Target, a DUF6626 family protein from Rhodobacterales: MLLMESIYKKLKAESLVENAEAFSQKWCNRSRSWYAVQKCSNSDLSVQAAVACLRRSQARLIISHLQRKRLGSAIDAEIETLRDVISCLEAHLRDKHCILSVVPVEVRKPKML

Starting antibody Fv: VH: QVQLVQSGAEVKKPGSSVKVSCKASGGSFSKYPLSWVRQAPGQGLEWMGWILSNVDVKNYAQKFQGRVIITADESSNTAYMELNSLKSEDTAVYYCAKARGPLVYTGGGLHGGPLGIWGQGTMVTVSS VL: DIVLTQTPLSLPVSLGDQASISCRSSQSLVDDEGENWLHWYLQKPGQSPKLLIYKASNRASGVPDRFSGSGSGTDFTLKISRVEAEDLGVYFCSQGYDITDITFGAGTKLELK

Predicted complex (target, then binder):
């Protein structure tokens, strides 16, 4: 499964994105057909698409955390999904493209028991 | 090496608005929060809000929600704070200040490092 | 809101004295990794605040080692081992634990007797 496909499915499951066209445009800063074309050709995230998606995920994580003050624990699944998406994107940029320290948000894993 | 230079002092009438600028040199402020903090004469520091312009997220203190607008122009490397419906109580020195690191999200909280670089301050006097 | 209470509000000293300033938080400022999101600033007369100590105990670049910070959770202390004339001014603690609502202590004025 392509990383972009895994990310799209996670975001859609939390209703953070409506469809593949919105994922392409709003999350990856690409044309409406980008996801379909990439999936059809078995091509994964470029640097530009991965950075755009990372920035959108970071922005949404901040916004979800602000909403948590008002909404309580109801938004925690969304927050956890965004943490996972950010971690996957950071690993992709590091491992595939040798890009380190792409912040503005540093997300740390909780300690395991 | 980042320096923040603010616009000059202003005298305003009650009910008007003020827009203070904060220009960065020697580097960008876009990837770390840039805060606005004010200090009334003889008083302490009061945080007004921050902008994280790389992801276009803004957060305002509840006291200023609806009256403050924080913006940034990346092409000029300048941030702005606009305060509307001015009252005499808004007389203060207004600072911009840049965080020295990213926001950090841990298991239940969104945390921020210190305000490492401060502008020189802009005196805003509100009097009739 | 996280309330920070500084004591004393005024601290008269002679040059060469040890000075100790307290900051008490209404809520714990330690994260689940053990980091304390409490920072200290000095504002000299007519100047902007300047960072001294970050995350309770770390000196900022250029800060002399006569400044030290300690504490965890709700109780924090800034110490100056030997006060010099350049150390006079107002000291503020600030919390970055809840970045959605940054708060400051009321300040402690360090002044000559």
């Amino acid at each position: 499964m392509l990383l972009m496909e895994s990310i799209y499915k996670k975001l859609k499951a939390e209703s953070l994105v409506e469809n593949a066209e919105a994922f392409s445009q709003k999350w990856c800063n690409r044309s409406r057909s980008w996801y379909a074309v990439q999936k059809c050709s078995n091509s994964d995230l470029s640097v530009q698409a991965a950075v755009a998606c990372l920035r959108r995920s970071q922005a949404r994580l901040i916004i979800s955390h602000l909403q948590r003050k008002r909404l309580g624990s109801a938004i925690d699944a969304e927050i956890e999904t965004l943490r996972d998406v950010i971690s996957c994107l950071e690993a992709h940029l590091r491992d595939k493209h040798c890009i380190l320290s792409v912040v503005p948000v540093e997300v740390r894993k909780p300690k395991m028991l | 090496q980042v320096q923040l230079v603010q616009s000059g002092a202003e005298v305003k009438k009650p009910g008007s608005s003020v827009k203070v600028s904060c220009k960065a040199s020697g580097g960008s402020f876009s990837k770390y929060p840039l805060s606005w903090v004010r200090q009334a004469p003889g008083q302490g520091l009061e945080w007004m809000g921050w902008i994280l312009s790389n992801v276009d997220v803004k957060n305002y203190a509840q006291k200023f929600q609806g009256r403050v607008i924080i913006t940034a122009d990346e092409s000029s490397n300048t941030a702005y704070m606009e305060l509307n419906s001015l009252k005499s109580e808004d007389t203060a020195v207004y600072y911009c200040a840049k965080a020295r690191g990213p926001l950090v999200y841990t298991g239940g909280g969104l945390h921020g490092g210190p305000l490492g670089i401060w502008g020189q301050g802009t005196m805003v006097t509100v009097s009739s | 809101d996280i309330v920070l209470t500084q004591t004393p509000l005024s601290l008269p000293v002679s040059l060469g004295d040890q000075a100790s300033i307290s900051c008490r938080s209404s809520q714990s400022l330690v994260d689940d990794e053990g980091e304390n999101w409490l920072h200290w600033y000095l504002q000299k007369p007519g100047q902007s605040p300047k960072l001294l100590i970050y995350k309770a105990s770390n000196r900022a670049s250029g800060v002399p080692d006569r400044f030290s910070g300690s504490g965890s959770g709700t109780d924090f202390t800034l110490k100056i081992s030997r006060v010099e004339a350049e150390d006079l001014g107002v000291y503020f603690c600030s919390q970055g634990y809840d970045i959605t609502d940054i708060t400051f202590g009321a300040g402690t004025k360090l002044e000559l007797k």

The site has a helical part and a loop part. The target's helices supply Arg55, Gln58, Ala59, Leu61, Ile62, Ile63, His65, Leu66, Arg68, Lys69, Ile79 and Arg83. Its loop supplies Val103, Pro104, Val105, Glu106, Val107, Arg108 and Lys111. Much of this surface is nonpolar or positively charged.

Numbering is sequential along each chain and follows no antibody scheme. Each variant is built from the parent, meaning the best design so far, and compared with it. However plausible, the structures and binding effects described here are only predictions, not measurements.

Arginine in place of heavy-chain Leu52 is predicted to weaken binding greatly. In the parent, this CDR-H2 leucine rests against target Pro104. The variant cannot be placed reliably on the target, so its contacts are unknown. A long, charged side chain probably suits the proline ring poorly, especially on an already basic surface. Leucine stays.

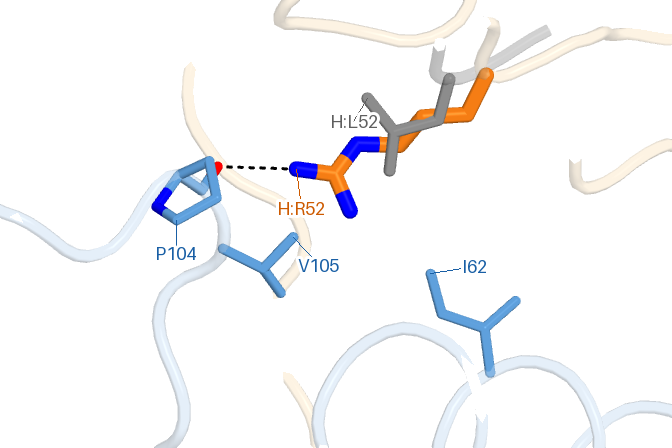
Arginine (orange) in place of heavy-chain Leu52 (gray), with target Ile62, Pro104 and Val105 (blue). The close-ups each come from a single predicted structure, whose polar contacts are dashed; the text goes by what most predictions agree on, which may be fewer bonds.

Relative to the parent, isoleucine in place of light-chain Asp98 seems to strongly disfavor formation of the modelled complex. The aspartate, in CDR-L3, forms a salt bridge with target Lys69. No dependable structure emerges for the variant, but isoleucine cannot pair with a charge, and losing that pairing is the likely cost. The mutation is dropped.

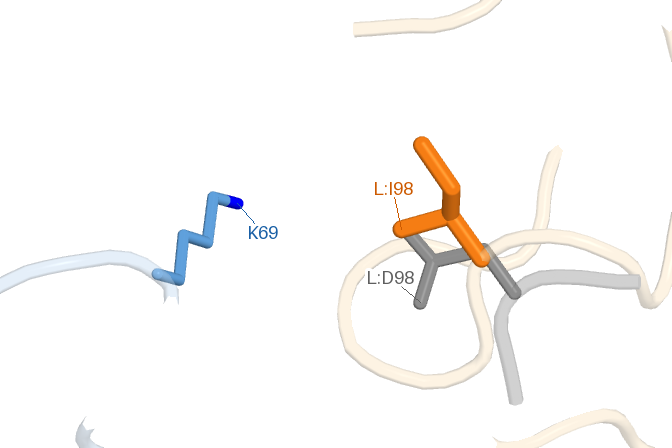
Isoleucine in place of light-chain Asp98, with target Lys69.

The variant with glutamine in place of light-chain Asp101 is predicted to be neither a stronger nor a weaker binder. Either side chain at this CDR-L3 position only grazes target Lys69, so this charge appears dispensable. Elsewhere, target His65 gains a backbone hydrogen bond from heavy-chain Leu110 and loses its packing with heavy-chain Tyr105. The parent is retained.

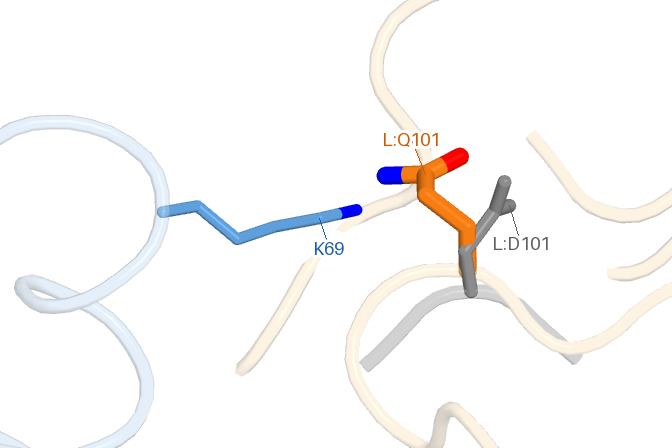
Glutamine in place of light-chain Asp101, with target Lys69.

Aspartate in place of light-chain Glu33, with glycine in place of light-chain Asp101: no real change in computed binding. The shorter CDR-L1 acid keeps the salt bridge to target Arg108 and adds contact with target Lys111. The glycine gives up a marginal contact with target Lys69, against which light-chain Thr100 now packs. The charge pairs survive, which may explain the even result. Neither mutation is kept from this variant.

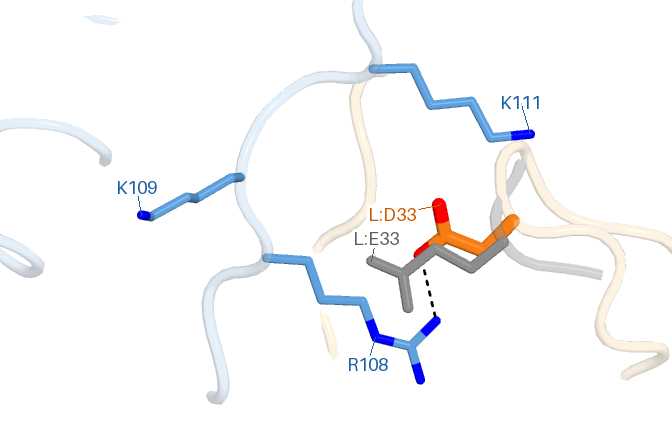
Aspartate in place of light-chain Glu33, with target Arg108, Lys109 and Lys111.

With glutamine in place of light-chain Thr100, predicted binding is essentially unaffected. The CDR-L3 threonine lies against target Leu66 and hydrogen-bonds to target Lys69. Glutamine touches both but lacks the hydrogen bond, suggesting that the bond is worth little or that packing makes up for it. Threonine stays.

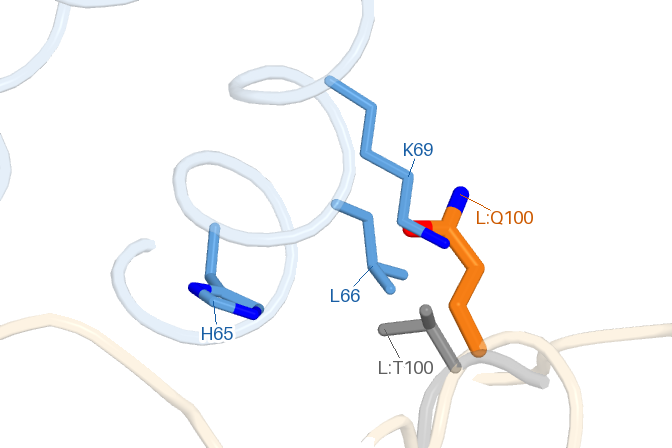
Glutamine in place of light-chain Thr100, with target His65, Leu66 and Lys69.

Lysine in place of heavy-chain Tyr105 sharply weakens modelled binding. This CDR-H3 tyrosine joins the two parts of the site: it packs against target His65, Ile79, Arg83 and Val107, while its backbone hydrogen-bonds to the backbone of target Glu106 and Arg108. The variant has no trustworthy placement. Lysine presumably fails to replace the broad ring, and it would bring a positive charge near target Arg83. Tyrosine stays.

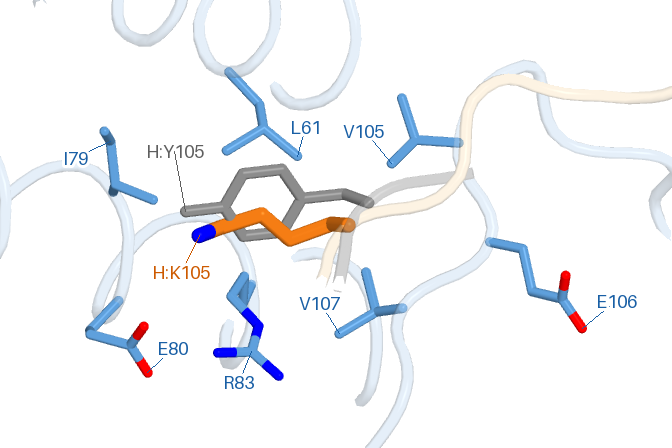
Lysine in place of heavy-chain Tyr105, with target residues including Leu61, Ile79, Arg83 and Val107.

Compared with the parent, glutamate in place of heavy-chain Val55 is predicted to heavily disfavor complex formation. The CDR-H2 valine sits among target Arg55, Ala59 and Pro104. An acid could in principle pair with that arginine, but the variant settles into no reliable binding geometry. The position probably needs nonpolar packing, and partly burying a carboxylate is costly. The mutation is discarded.

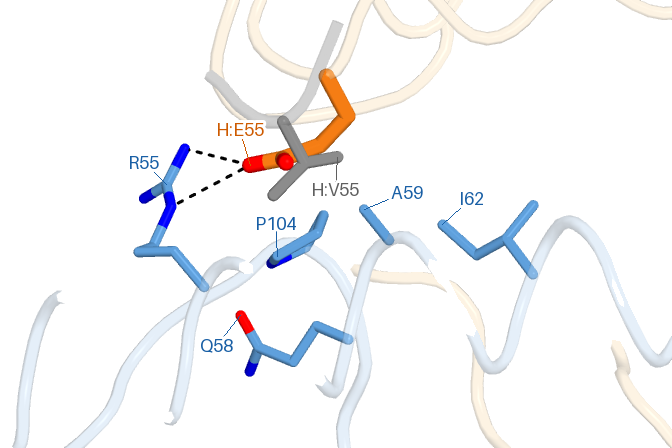
Glutamate in place of heavy-chain Val55, with target Arg55, Gln58, Ala59, Ile62 and Pro104.

The variant carrying glycine in place of light-chain Glu35 is expected to bind about as well as the parent. Neither residue at this CDR-L1 position holds a lasting contact with the target, so there seems little to lose. Heavy-chain Tyr105 loses its packing with target His65, at no evident cost. The parent stands.

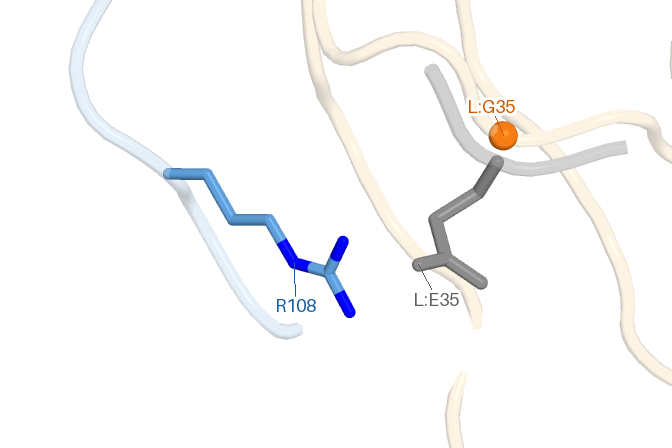
Glycine in place of light-chain Glu35, with target Arg108.

Phenylalanine in place of heavy-chain Asn54: no appreciable change in predicted binding. The CDR-H2 asparagine only brushes target Arg55 and Pro104, whereas the ring packs against both. Light-chain Thr100 also gains packing with target Lys69. The contacts do not explain why these additions bring no benefit. Asparagine stays.

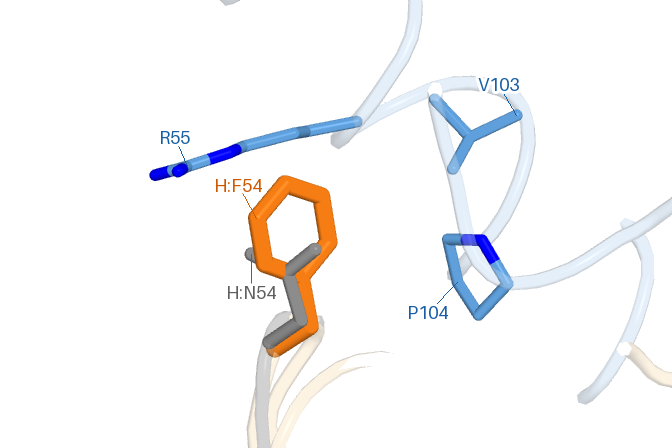
Phenylalanine in place of heavy-chain Asn54, with target Arg55, Val103 and Pro104.

With valine in place of heavy-chain Leu110, computed binding is worse. The CDR-H3 leucine reaches target Ile62 and His65, but valine reaches only the histidine. Heavy-chain Leu103 loses its backbone hydrogen bond with target Pro104, and heavy-chain Tyr105 loses both its backbone bond with target Arg108 and its contact with target Ile79. Light-chain Ile99 does gain contact with target Leu66. The shorter, beta-branched side chain may underfill the space against the helix and unsettle CDR-H3. It is not kept.

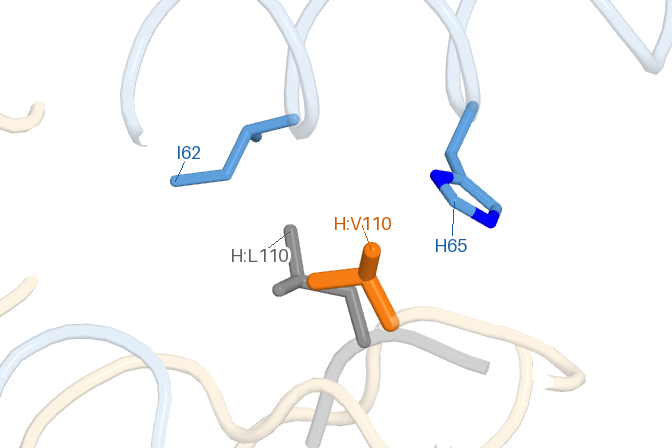
Valine in place of heavy-chain Leu110, with target Ile62 and His65.

Leucine in place of heavy-chain Gly112, together with aspartate in place of light-chain Glu33, strengthens predicted binding. The heavy-chain position, in CDR-H3, has no persistent target contact before or after. The aspartate again keeps the salt bridge to target Arg108 and touches target Lys111. Light-chain Glu35 now pairs with that arginine too, and light-chain Thr100 packs against target Lys69.

The same aspartate brought no gain in its earlier pairing, which hints that the leucine contributes, perhaps by restricting a flexible loop. Neither mutation is tested alone, however, so neither can take the credit. Both are carried into the new parent.

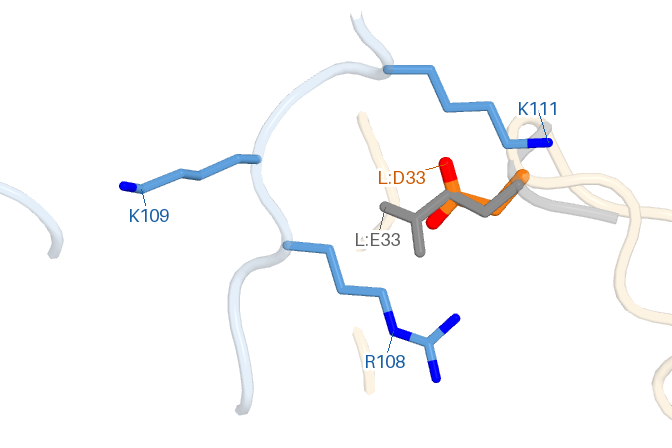
Aspartate in place of light-chain Glu33, with target Arg108, Lys109 and Lys111.

Relative to this parent, isoleucine in place of heavy-chain Val104 plus leucine in place of light-chain Asp32 seems to leave modelled complex formation unaffected. In CDR-H3, isoleucine lies against target Glu106 and Arg108 just as valine does. In CDR-L1, leucine skims target Lys111 just as aspartate does. The backbone of heavy-chain Gly108 gains a hydrogen bond to target Arg68, but the new side chains apparently add little. Neither is kept.

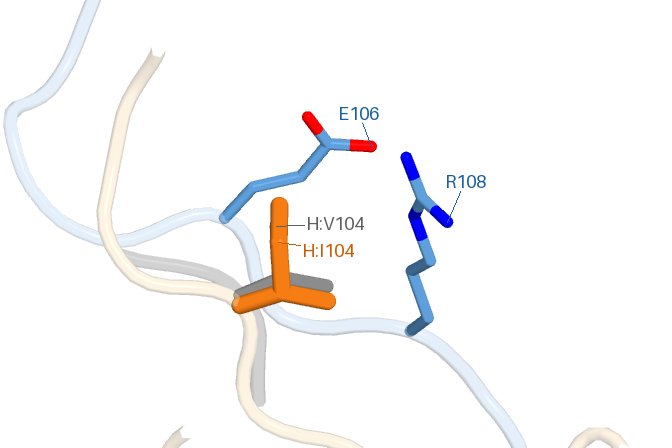
Isoleucine in place of heavy-chain Val104, with target Glu106 and Arg108.

The variant with glycine in place of heavy-chain Val55 is predicted to be by far the weaker binder. In the current parent, valine contacts target Arg55 and Ala59, whereas glycine keeps no stable hold on the target. A new contact between heavy-chain Trp50 and target Ile62 does not compensate. Taken with the glutamate result, this points to a need for nonpolar bulk here. The parent is unchanged.

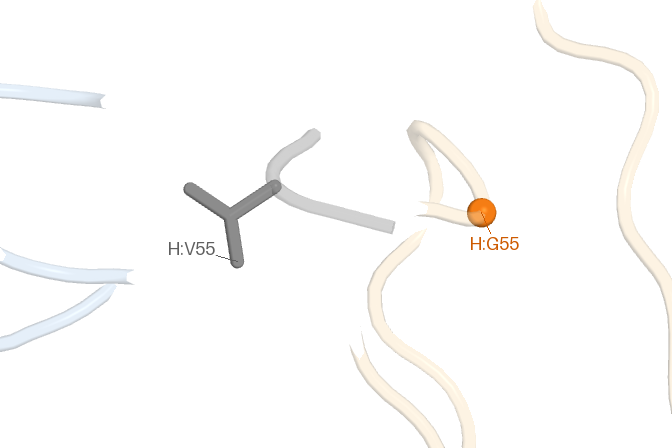
Glycine in place of heavy-chain Val55, with the parent laid onto the variant's pose and no target residue near enough to draw.

Tyrosine in place of heavy-chain Leu110: a better predicted binder. The ring keeps the contacts with target Ile62 and His65 and extends to target Leu61 and Val105. Heavy-chain Tyr105 gains packing with target Leu61 and a hydrogen bond to target His65, and light-chain Asp1, in the framework, pairs with target Lys69. In exchange, heavy-chain Asn54 loses its packing with target Arg55, while target Pro104 loses contact with heavy-chain Pro102 and its backbone bond with heavy-chain Leu103.

The progression from valine through leucine to tyrosine suggests that this position rewards a side chain large enough to span helix and loop. This variant becomes the parent.

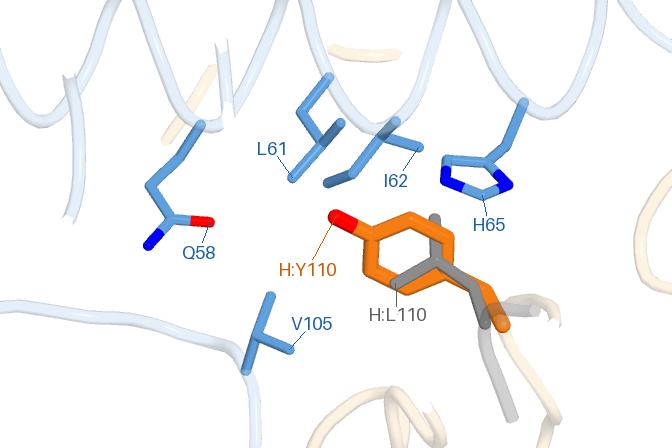
Tyrosine in place of heavy-chain Leu110, with target Gln58, Leu61, Ile62, His65 and Val105.

With leucine in place of heavy-chain Val55, modelled binding is much better. Valine touches target Arg55, Ala59 and Pro104 in this parent, and leucine trades the alanine for target Gln58. Heavy-chain Asn54 gains a hydrogen bond to target Arg55, and the salt bridge from light-chain Asp33 to target Arg108 shows up again. Heavy-chain Leu52 and Val57 lose their contacts with target Pro104 and Ile63, respectively.

Glycine offers no side chain here and glutamate offers length with a charge, so leucine probably succeeds by adding reach while staying nonpolar. It is carried forward.

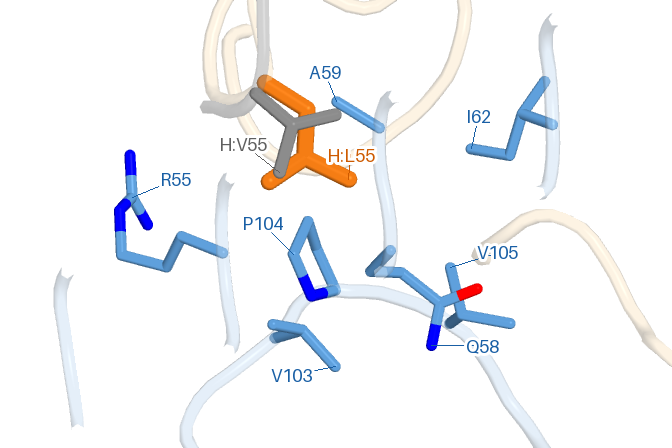
Leucine in place of heavy-chain Val55, with target residues including Arg55, Gln58, Ala59 and Pro104.

Glutamate in place of light-chain Asp101 leaves computed binding about the same. The longer acid still makes only glancing contact with target Lys69, consistent with a peripheral position. Light-chain Asp33 loses its salt bridge to target Arg108, suggesting that this particular pairing is not essential. The parent is retained.

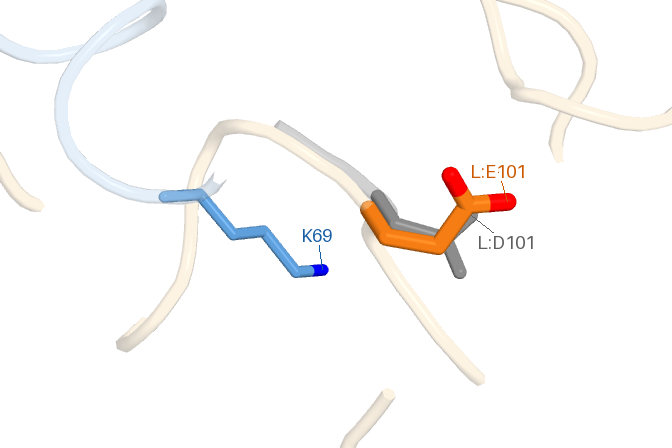
Glutamate in place of light-chain Asp101, with target Lys69.

Against the parent, alanine in place of heavy-chain Pro102 seems to make no difference to predicted complex formation. Both residues pack against target Val105, so a small nonpolar side chain appears sufficient at this CDR-H3 position, even without proline's rigidity. Proline stays.

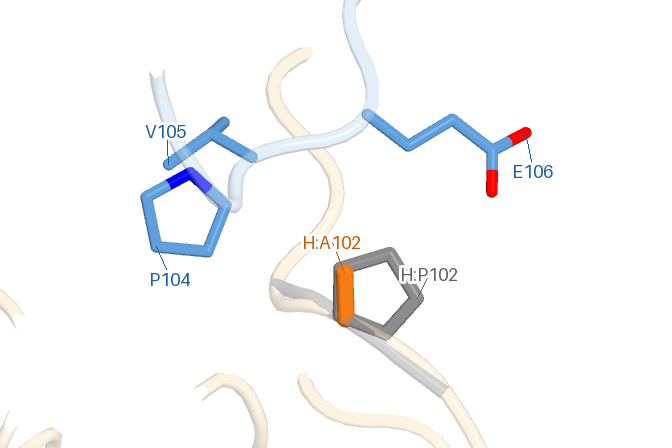
Alanine in place of heavy-chain Pro102, with target Pro104, Val105 and Glu106.

The best design carries leucine in place of heavy-chain Val55, tyrosine in place of heavy-chain Leu110, leucine in place of heavy-chain Gly112 and aspartate in place of light-chain Glu33. It is predicted to bind far better than the starting antibody, and its interface is modelled with confidence.

Final design: VH: QVQLVQSGAEVKKPGSSVKVSCKASGGSFSKYPLSWVRQAPGQGLEWMGWILSNLDVKNYAQKFQGRVIITADESSNTAYMELNSLKSEDTAVYYCAKARGPLVYTGGGYHLGPLGIWGQGTMVTVSS VL: DIVLTQTPLSLPVSLGDQASISCRSSQSLVDDDGENWLHWYLQKPGQSPKLLIYKASNRASGVPDRFSGSGSGTDFTLKISRVEAEDLGVYFCSQGYDITDITFGAGTKLELK

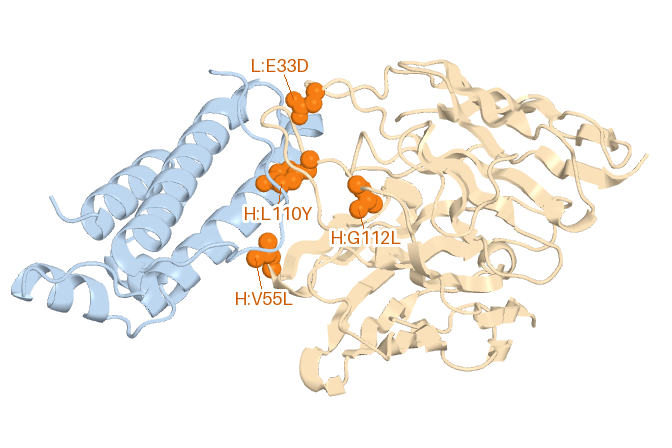
The whole final complex, with the target pale blue, the binder pale orange and the side chains that differ from the start as orange spheres.

For this target, the predictions favor a heavy chain that fills the space between helices and loop with sizeable uncharged side chains. Heavy-chain Tyr105 lies against target Leu61, His65 and Arg83, while its backbone and that of heavy-chain Leu103 pair with the target's loop. Heavy-chain position 110 does best with a large aromatic: its tyrosine covers target Leu61, Ile62, His65 and Val105 and hydrogen-bonds to target Gln58. Heavy-chain position 55 does best with leucine's aliphatic reach toward target Arg55, Gln58 and Pro104.

From the light chain, the predictions favor acids facing the target's basic residues. The clearest case is light-chain Asp98 with target Lys69. Light-chain Asp31 and Asp33 also meet target Arg108, though their individual worth is unsettled. Light-chain positions 32, 35, 100 and 101 and heavy-chain positions 54, 102 and 104 tolerate the mutations tried but show no predicted gain. The changes to avoid are a charge at heavy-chain position 52, 55 or 105, a smaller side chain at heavy-chain position 55 or 110, and a nonpolar replacement for light-chain Asp98.